Engineer: What is the target, and what does the starting design look like?

Analyst: The target is thioredoxin disulfide isomerase from Bacteroidota, possibly shown as a single domain. Every structure and every binding effect discussed here is computed, not measured at the bench.

Target sequence: MTKRNLFLLGVLILAQLVYAGNWDDTKAQAKQENKLILLKFAGSDWCGPCIQLQKVIFDDPVFEQFAHDKLVLFKADFPRLKKNQLPKEQQAINDQLAETYNPEGEFPCMVLIDAQGNTLRKWHGYDKKHTVQDYMVDVNAFINK

Starting binder, 63 residues: MTEPERYMDELIRYIKEHPGEVDPEEVYARYVRELRREGRVSEEDMRYMFRRFREFMRYYDDD

The predicted pose of the binder on its target:
Amino acid sequence: MTKRNLFLLGVLILAQLVYAGNWDDTKAQAKQENKLILLKFAGSDWCGPCIQLQKVIFDDPVFEQFAHDKLVLFKADFPRLKKNQLPKEQQAINDQLAETYNPEGEFPCMVLIDAQGNTLRKWHGYDKKHTVQDYMVDVNAFINK
Amino acid sequence: MTEPERYMDELIRYIKEHPGEVDPEEVYARYVRELRREGRVSEEDMRYMFRRFREFMRYYDDD
């Protein structure tokens, strides 16, 4: 394998890491694609309402398509089990985001953010009466403004 | 000692005094929300309190 081939392989690996959890890259993507960011704070292995929000809203095919088309999603997860612990760098990113956007420590918590990092709207906890359509209406209020 | 330092000292003591009886995440969120509603903490105070709470949780074990 030549040096040129090794260099190209390394570039592909770095590109994948860039999309996996870097906040600066998330904001850059939102700016480039003219999209808002939906930041979700979750405790995936201890937070029952977080698991319900994921299952009922985020895994719904209508919401998945809407989010794919209109948003840049970022999940800031805070697992408790040792086997689920995130790499230190990802933990630090998630801690910093929560310090900025969720210092109250609410789980779940969702924050709609523009490409400059400004908060547009915040949802506290999971309201079981709030449907996929309700979330889409909430978000759409900010997309064409 | 600043007020946010005192608030966190009180919260952590409460959690430690009720092992297995309370969910630390729920107690933190409720406590901070109440302090914010009463105008007793700024945004900067809450950021400090969050950092300190996360540090505490790294070492917290259920009894």

Engineer: How does that binder sit on the target?

Analyst: It uses helix 2, helix 3 and the loop before helix 2. On helix 3, the binder's Phe50 lies against the target's Ala98, Glu99, Pro103 and Gly105, while Arg51 and Arg58 form salt bridges with Glu99 and Asp95. On helix 2, Tyr28 hydrogen-bonds to the backbone of Pro103, and Arg33 and Arg36 pair with Glu106 and Glu104. Nearer the target's Trp46, the binder's Asp23 and Glu25 both pair with Arg80. So the site mixes acidic residues, greasy surface and one notable arginine.

Engineer: The first step is on helix 3, Arg47→Glu. What was Arg47 doing?

Analyst: It rests against the target's Glu99. With glutamate there, predicted affinity falls sharply, and the current lead stays the starting design. The model gives no reliable placement for Glu47. A likely reason is charge: a second acid beside Glu99 should be repelled.

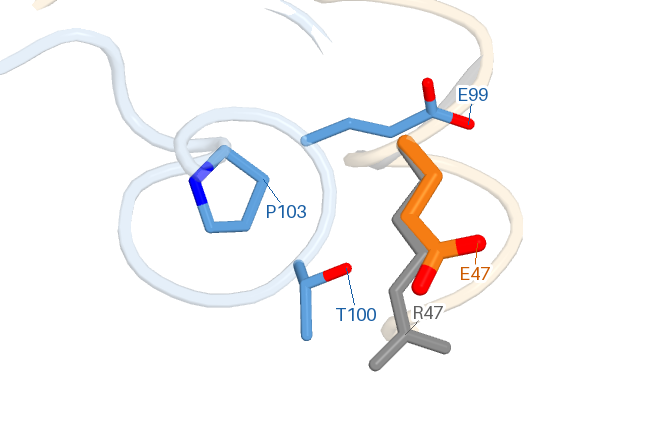
Arg47→Glu, with the old side chain in gray, the new one in orange and target residues Glu99, Thr100 and Pro103 in blue, laid onto the earlier design's pose. Throughout, dashed lines are the polar contacts of just the one model drawn; some don't hold up in repeat predictions, and the text doesn't count them.

Engineer: Next, helix 2: Tyr28→Gln. What is at stake?

Analyst: Tyr28 covers the target's Glu104 and Gly105 and hydrogen-bonds to the backbone of Pro103. Glutamine is expected to be a much weaker binder here, so Tyr28 stays in the current lead. The new side chain has no dependable modelled position. Glutamine is polar but lacks an aromatic ring, and that lost surface may be what matters.

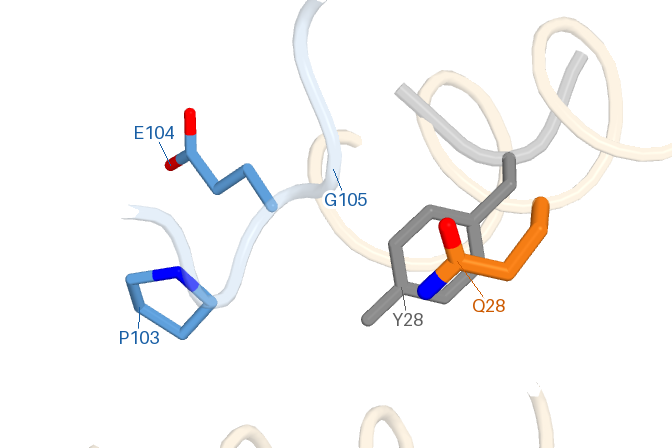
Tyr28→Gln beside target residues Pro103, Glu104 and Gly105.

Engineer: Back to position 47, this time Arg47→Gln. How does a neutral side chain fare against Glu99?

Analyst: This substitution is expected to help, and Gln47 enters the current lead. It still lies against Glu99, and the binder's Arg54 now also contacts the target's Phe78. Glutamine avoids the like-charge problem suspected for glutamate, but the contacts don't really show why it should outdo arginine.

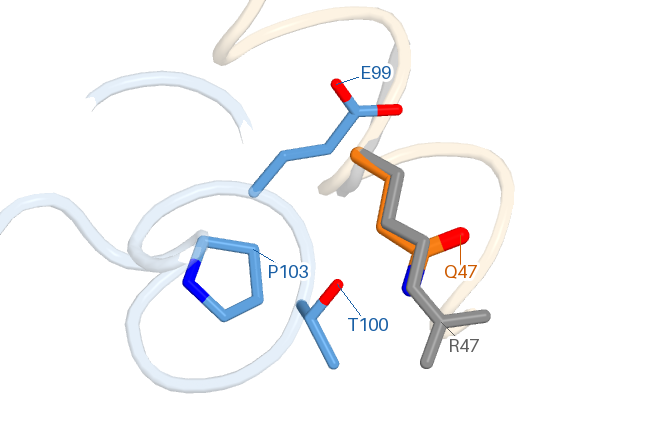
Arg47→Gln beside target residues Glu99, Thr100 and Pro103.

Engineer: The fourth step is Arg54→Met, also on helix 3. What does Arg54 contribute?

Analyst: In the current lead it lies against the target's Phe78 and Asp95 and forms a salt bridge with Asp95. Methionine is predicted to be strongly damaging, so Arg54 is kept. No trustworthy pose emerges for Met54. Methionine can offer greasy contact but no charge, so the missing partner for Asp95 is a plausible cause.

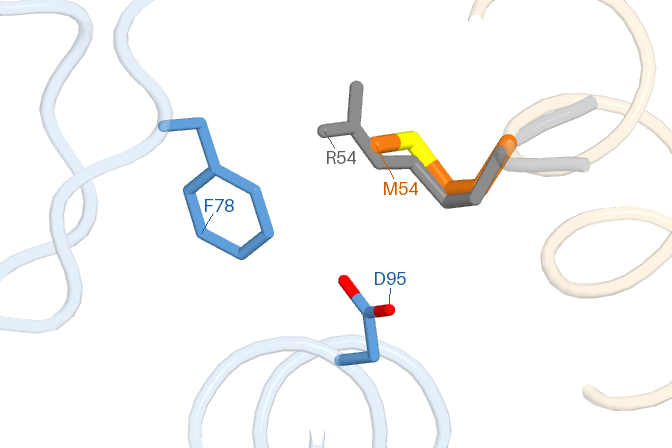
Arg54→Met beside target residues Phe78 and Asp95.

Engineer: Then Ala29→Lys on helix 2. Is there much contact there to begin with?

Analyst: Very little: Ala29 just grazes the target's Glu104 and Gly105. With lysine, the design is predicted to bind far worse, and the current lead is unchanged. Lys29 can't be placed with confidence. Its positive charge ought to suit Glu104, so its bulk is the likelier problem.

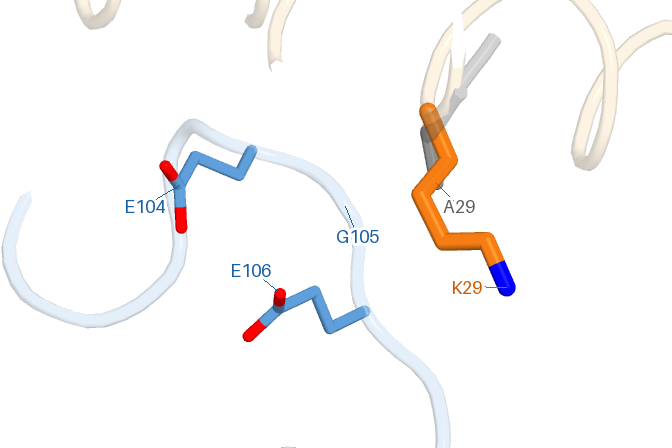
Ala29→Lys beside target residues Glu104, Gly105 and Glu106.

Engineer: What about the large central residue on helix 3, with Phe50→Ile?

Analyst: Phe50 spans the target's Ala98, Glu99, Pro103 and Gly105. Isoleucine is expected to hurt badly, so phenylalanine remains. The model finds no convincing position for Ile50. Both side chains are greasy, but isoleucine is smaller and not aromatic, which may leave this surface poorly covered.

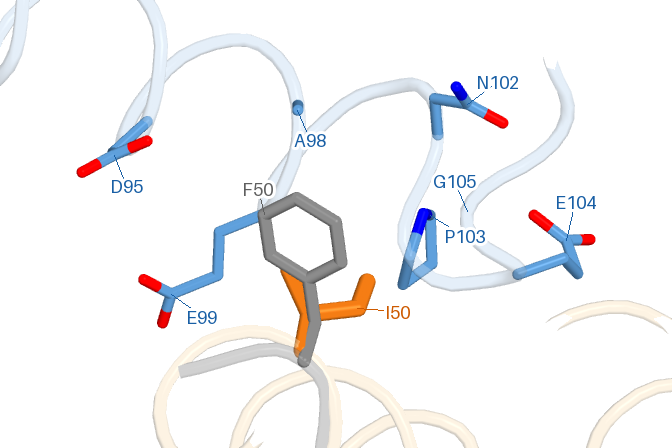
Phe50→Ile beside target residues Asp95, Ala98, Glu99, Asn102, Pro103, Glu104 and Gly105, laid onto the earlier design's pose.

Engineer: Position 54 returns with Arg54→Trp. Can a big aromatic replace the arginine that touches Phe78 and pairs with Asp95?

Analyst: Predicted affinity drops steeply, and Arg54 stays in the current lead. Trp54 does reach the target's Trp46, Phe78 and Phe107, and the binder's Phe50 gains Phe78. In exchange, the Asp95 salt bridge goes, as do Asp23's bridge to Arg80 and Phe50's contact with Glu99. Extra aromatic contact apparently doesn't make up for the lost charge pairing.

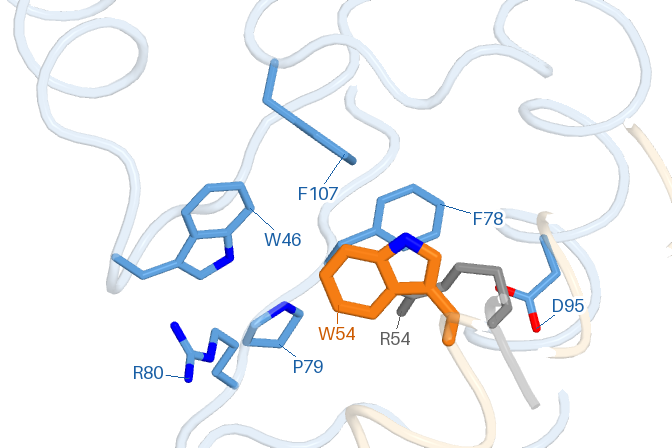
Arg54→Trp beside target residues Trp46, Phe78, Pro79, Arg80, Asp95 and Phe107.

Engineer: The eighth step combines three: Glu25→Asp, Phe50→Trp and Arg54→Ala. What are the old roles?

Analyst: Glu25 touches the target's Trp46 and pairs with Arg80, and Phe50 and Arg54 do the jobs already described. Together, the three are predicted to be severely damaging, so none is carried forward. Asp25 keeps both of Glu25's contacts. Trp50 reaches Phe78, Ala98, Glu99, Gly105 and Phe107 and hydrogen-bonds to the backbone of Asp95, but Ala54 only grazes Asp95. Elsewhere, Met57 gains Arg80, while Asp23 loses its salt bridge and Met46 loses Pro103. The missing charge at position 54 is a reasonable suspect, though this step can't isolate it.

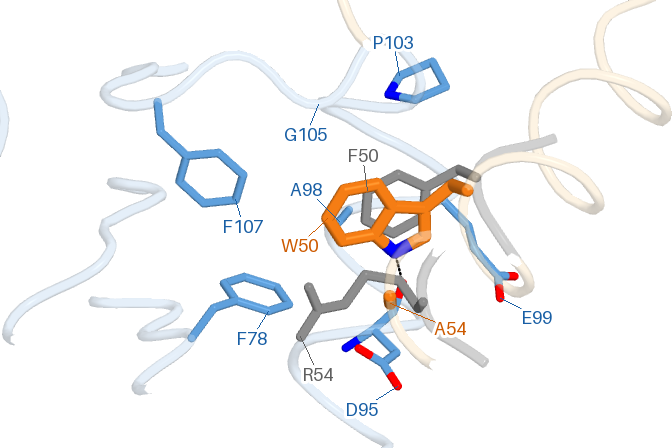
Phe50→Trp and Arg54→Ala beside target residues Phe78, Asp95, Ala98, Glu99, Pro103, Gly105 and Phe107.

Engineer: Another triple: Gln47→Leu, Phe50→Trp and Arg54→Gln. What happens at these three neighbours on helix 3?

Analyst: Gln47 lies against Glu99, Phe50 covers the central surface and Arg54 pairs with Asp95. The combination is expected to be a far weaker binder, and the current lead keeps all three old residues. None of the new side chains gets a reliable pose. Both polar Gln47 and charged Arg54 are gone, which may matter, but the blame can't be divided.

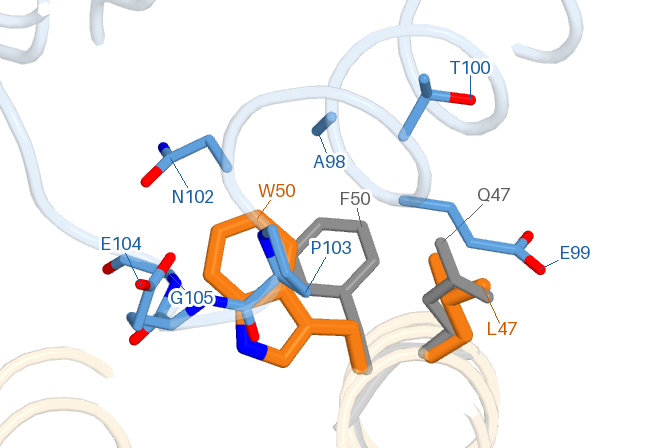
Phe50→Trp and Gln47→Leu beside target residues Ala98, Glu99, Thr100, Asn102, Pro103, Glu104 and Gly105, laid onto the earlier design's pose.

Engineer: Now Phe50→Trp by itself, with Gln47 and Arg54 left in place. What does that show?

Analyst: From Phe50's contacts with Ala98, Glu99, Pro103 and Gly105, the change is predicted to be strongly advantageous, and Trp50 joins the current lead. It keeps those contacts, adds Phe78 and Phe107, and hydrogen-bonds to the backbone of Asp95. Gln47 also gains Pro103 and a hydrogen bond to the backbone of Glu99. A larger aromatic that can also hydrogen-bond plausibly suits this mixed surface. It also suggests that the harm in the two triples came from the accompanying changes.

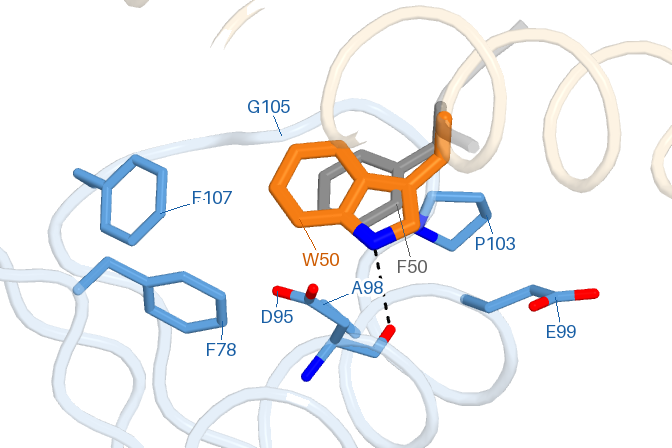
Phe50→Trp beside target residues Phe78, Asp95, Ala98, Glu99, Pro103, Gly105 and Phe107.

Engineer: Helix 2 again, Tyr28→Met. Could a greasy, flexible chain take over from tyrosine?

Analyst: Tyr28 still covers Glu104 and Gly105 and hydrogen-bonds to the backbone of Pro103. With methionine, predicted affinity falls heavily, so the tyrosine stays. Met28 has no settled modelled position. Glutamine lacked the ring, and methionine lacks both ring and hydroxyl, so the site may need an aromatic residue with a polar group.

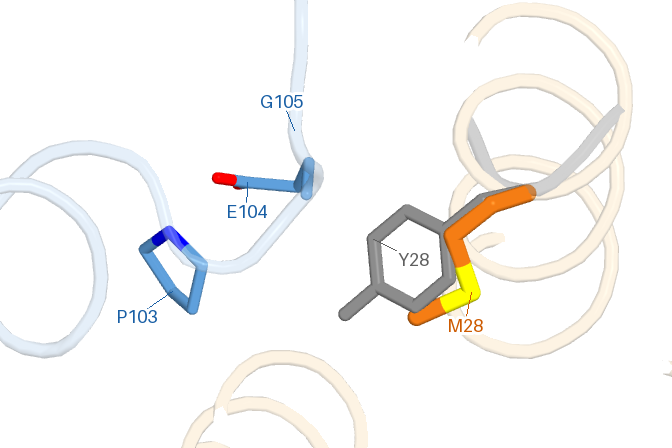
Tyr28→Met beside target residues Pro103, Glu104 and Gly105, laid onto the earlier design's pose.

Engineer: Next is Glu26→Phe, at the start of helix 2. Does Glu26 touch the target?

Analyst: Not steadily. Phenylalanine alone is expected to be much worse, and Glu26 remains in the current lead. Phe26 only brushes the target's Phe107, and the whole binder shifts in the model. A bulky greasy group with so little to cover may disturb the fit.

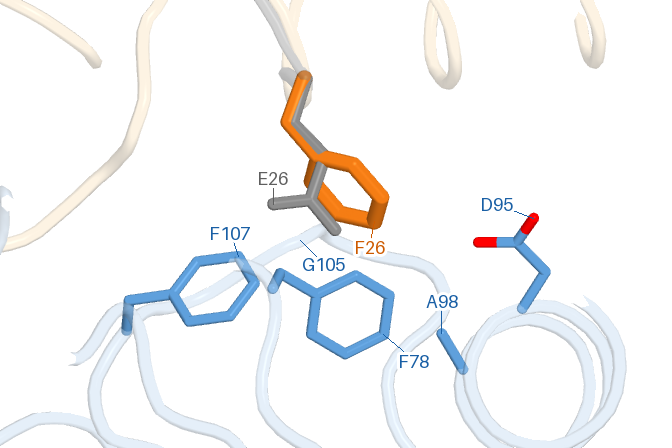
Glu26→Phe beside target residues Phe78, Asp95, Ala98, Gly105 and Phe107, with the old binder laid onto the new pose.

Engineer: The same substitution now comes with two others: Asp23→Ile, Glu26→Phe and Arg58→Asp. What do they replace?

Analyst: Asp23 pairs with the target's Arg80, Glu26 has no steady contact, and Arg58 pairs with Asp95. The trio is predicted to bind better, and all three become part of the current lead. Ile23 now touches Trp46, Phe26 covers Trp46 and Cys47, and Glu25 gains Phe107; Asp58 barely meets Gln91. Greasy cover over Trp46 may outweigh two lost salt bridges. Since Phe26 alone fared badly, its benefit seems to depend on its companions, but which one matters is unresolved.

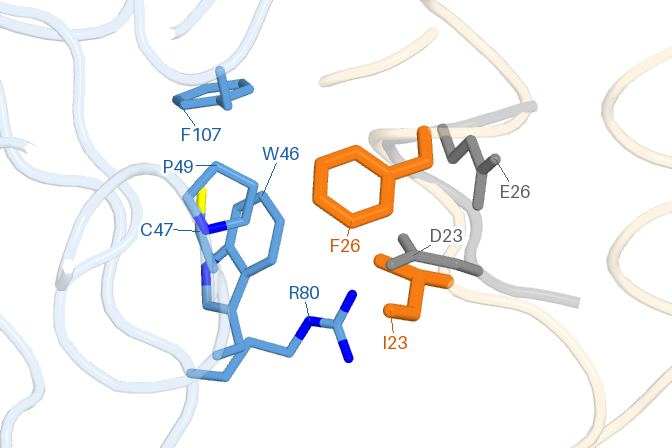
Glu26→Phe and Asp23→Ile beside target residues Trp46, Cys47, Pro49, Arg80 and Phe107.

Engineer: Then Glu5→Gln, Lys16→Arg and Met46→Ala together. Are any of these at the interface?

Analyst: Only Met46, which rests against the target's Pro103; the helix 1 pair, Glu5 and Lys16, makes no steady contact. The set is predicted to be tolerated, with essentially no change, so the current lead stays as it was. Ala46 still meets Pro103, and the helix 1 residues remain clear of the target, which fits a neutral result.

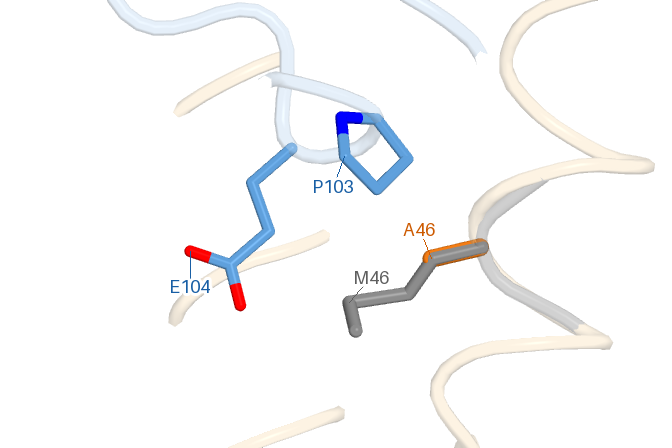
Met46→Ala beside target residues Pro103 and Glu104.

Engineer: Position 46 goes smaller still in Arg36→Lys, Glu43→Ala and Met46→Gly. What were those residues doing?

Analyst: Arg36 pairs with the target's Glu104, Glu43 grazes Thr100 and Pro103, and Met46 covers Pro103. Together they are expected to hurt, and none is adopted. Lys36 keeps the salt bridge, Ala43 has no steady contact, and Gly46 hardly reaches Pro103. Phe26 also loses Cys47, and Gln47 loses Pro103. Thinner cover over Pro103 may contribute, but the effects can't be separated.

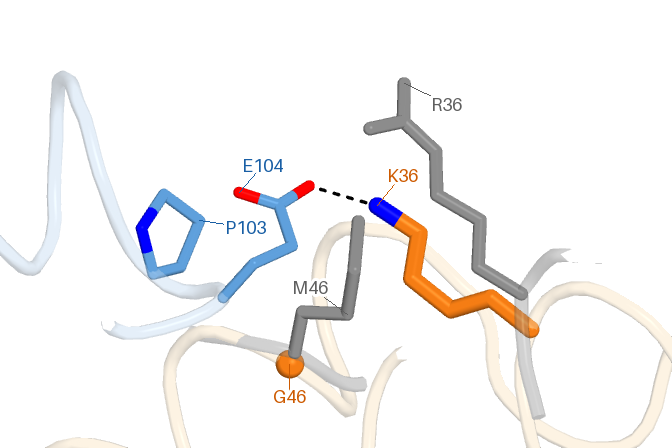
Arg36→Lys and Met46→Gly beside target residues Pro103 and Glu104.

Engineer: The last step is Val41→Phe, in the loop before helix 3. Does it face the target?

Analyst: No, Val41 has no steady contact. The change is predicted to bind worse, so valine stays. Phe41 doesn't touch the target either. Asp62 gains a salt bridge with Arg80, while Gln47 loses Pro103. These contacts don't clearly explain the decline.

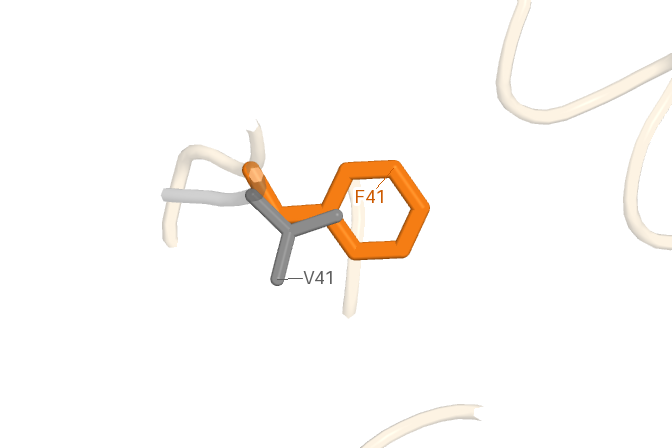
Val41→Phe, with no target residue close enough to be drawn.

Engineer: So which design finishes as the overall best?

Analyst: The one carrying Arg47→Gln, Phe50→Trp, Asp23→Ile, Glu26→Phe and Arg58→Asp. It is predicted to bind far better than the starting design, though whether it binds in reality is unknown.

Final binder: MTEPERYMDELIRYIKEHPGEVIPEFVYARYVRELRREGRVSEEDMQYMWRRFREFMDYYDDD

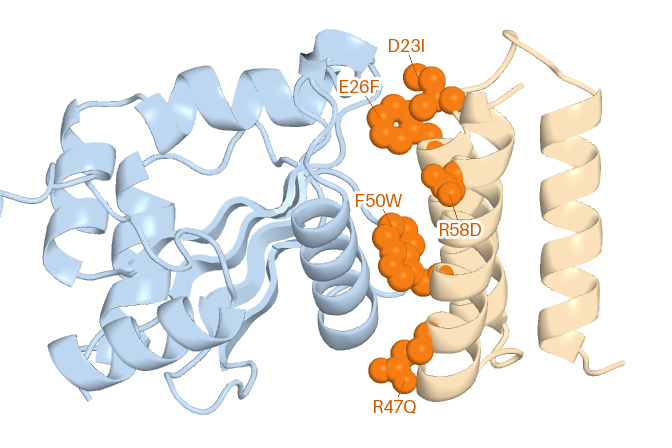
The whole final complex, with the target in pale blue, the binder in pale orange and the side chains that differ from the start as orange spheres.

Engineer: What, then, does this target want from a binder?

Analyst: The predictions favor a large aromatic at position 50, with tryptophan ahead of phenylalanine and isoleucine far behind, to cover the surface from Phe78 to Phe107. Beside it, position 54 favors arginine to pair with Asp95: methionine and tryptophan each fare badly alone, and alanine and glutamine appear only in losing combinations. Position 47, facing Glu99, favors neutral, polar glutamine; arginine is workable, and glutamate is one to avoid.

On helix 2, position 28 favors tyrosine against Pro103, Glu104 and Gly105, and position 29 is best kept small. Positive charge at position 36 suits Glu104, with lysine keeping the contact but untested alone. Near Trp46, greasy residues at positions 23 and 26 look useful together, but Phe26 alone is unfavorable, and Arg58→Asp came along in the same step. At position 46, some side chain over Pro103 seems preferable to glycine, though that rests on combined changes. Finally, a residue that doesn't touch the target isn't automatically free to change, as Val41 shows.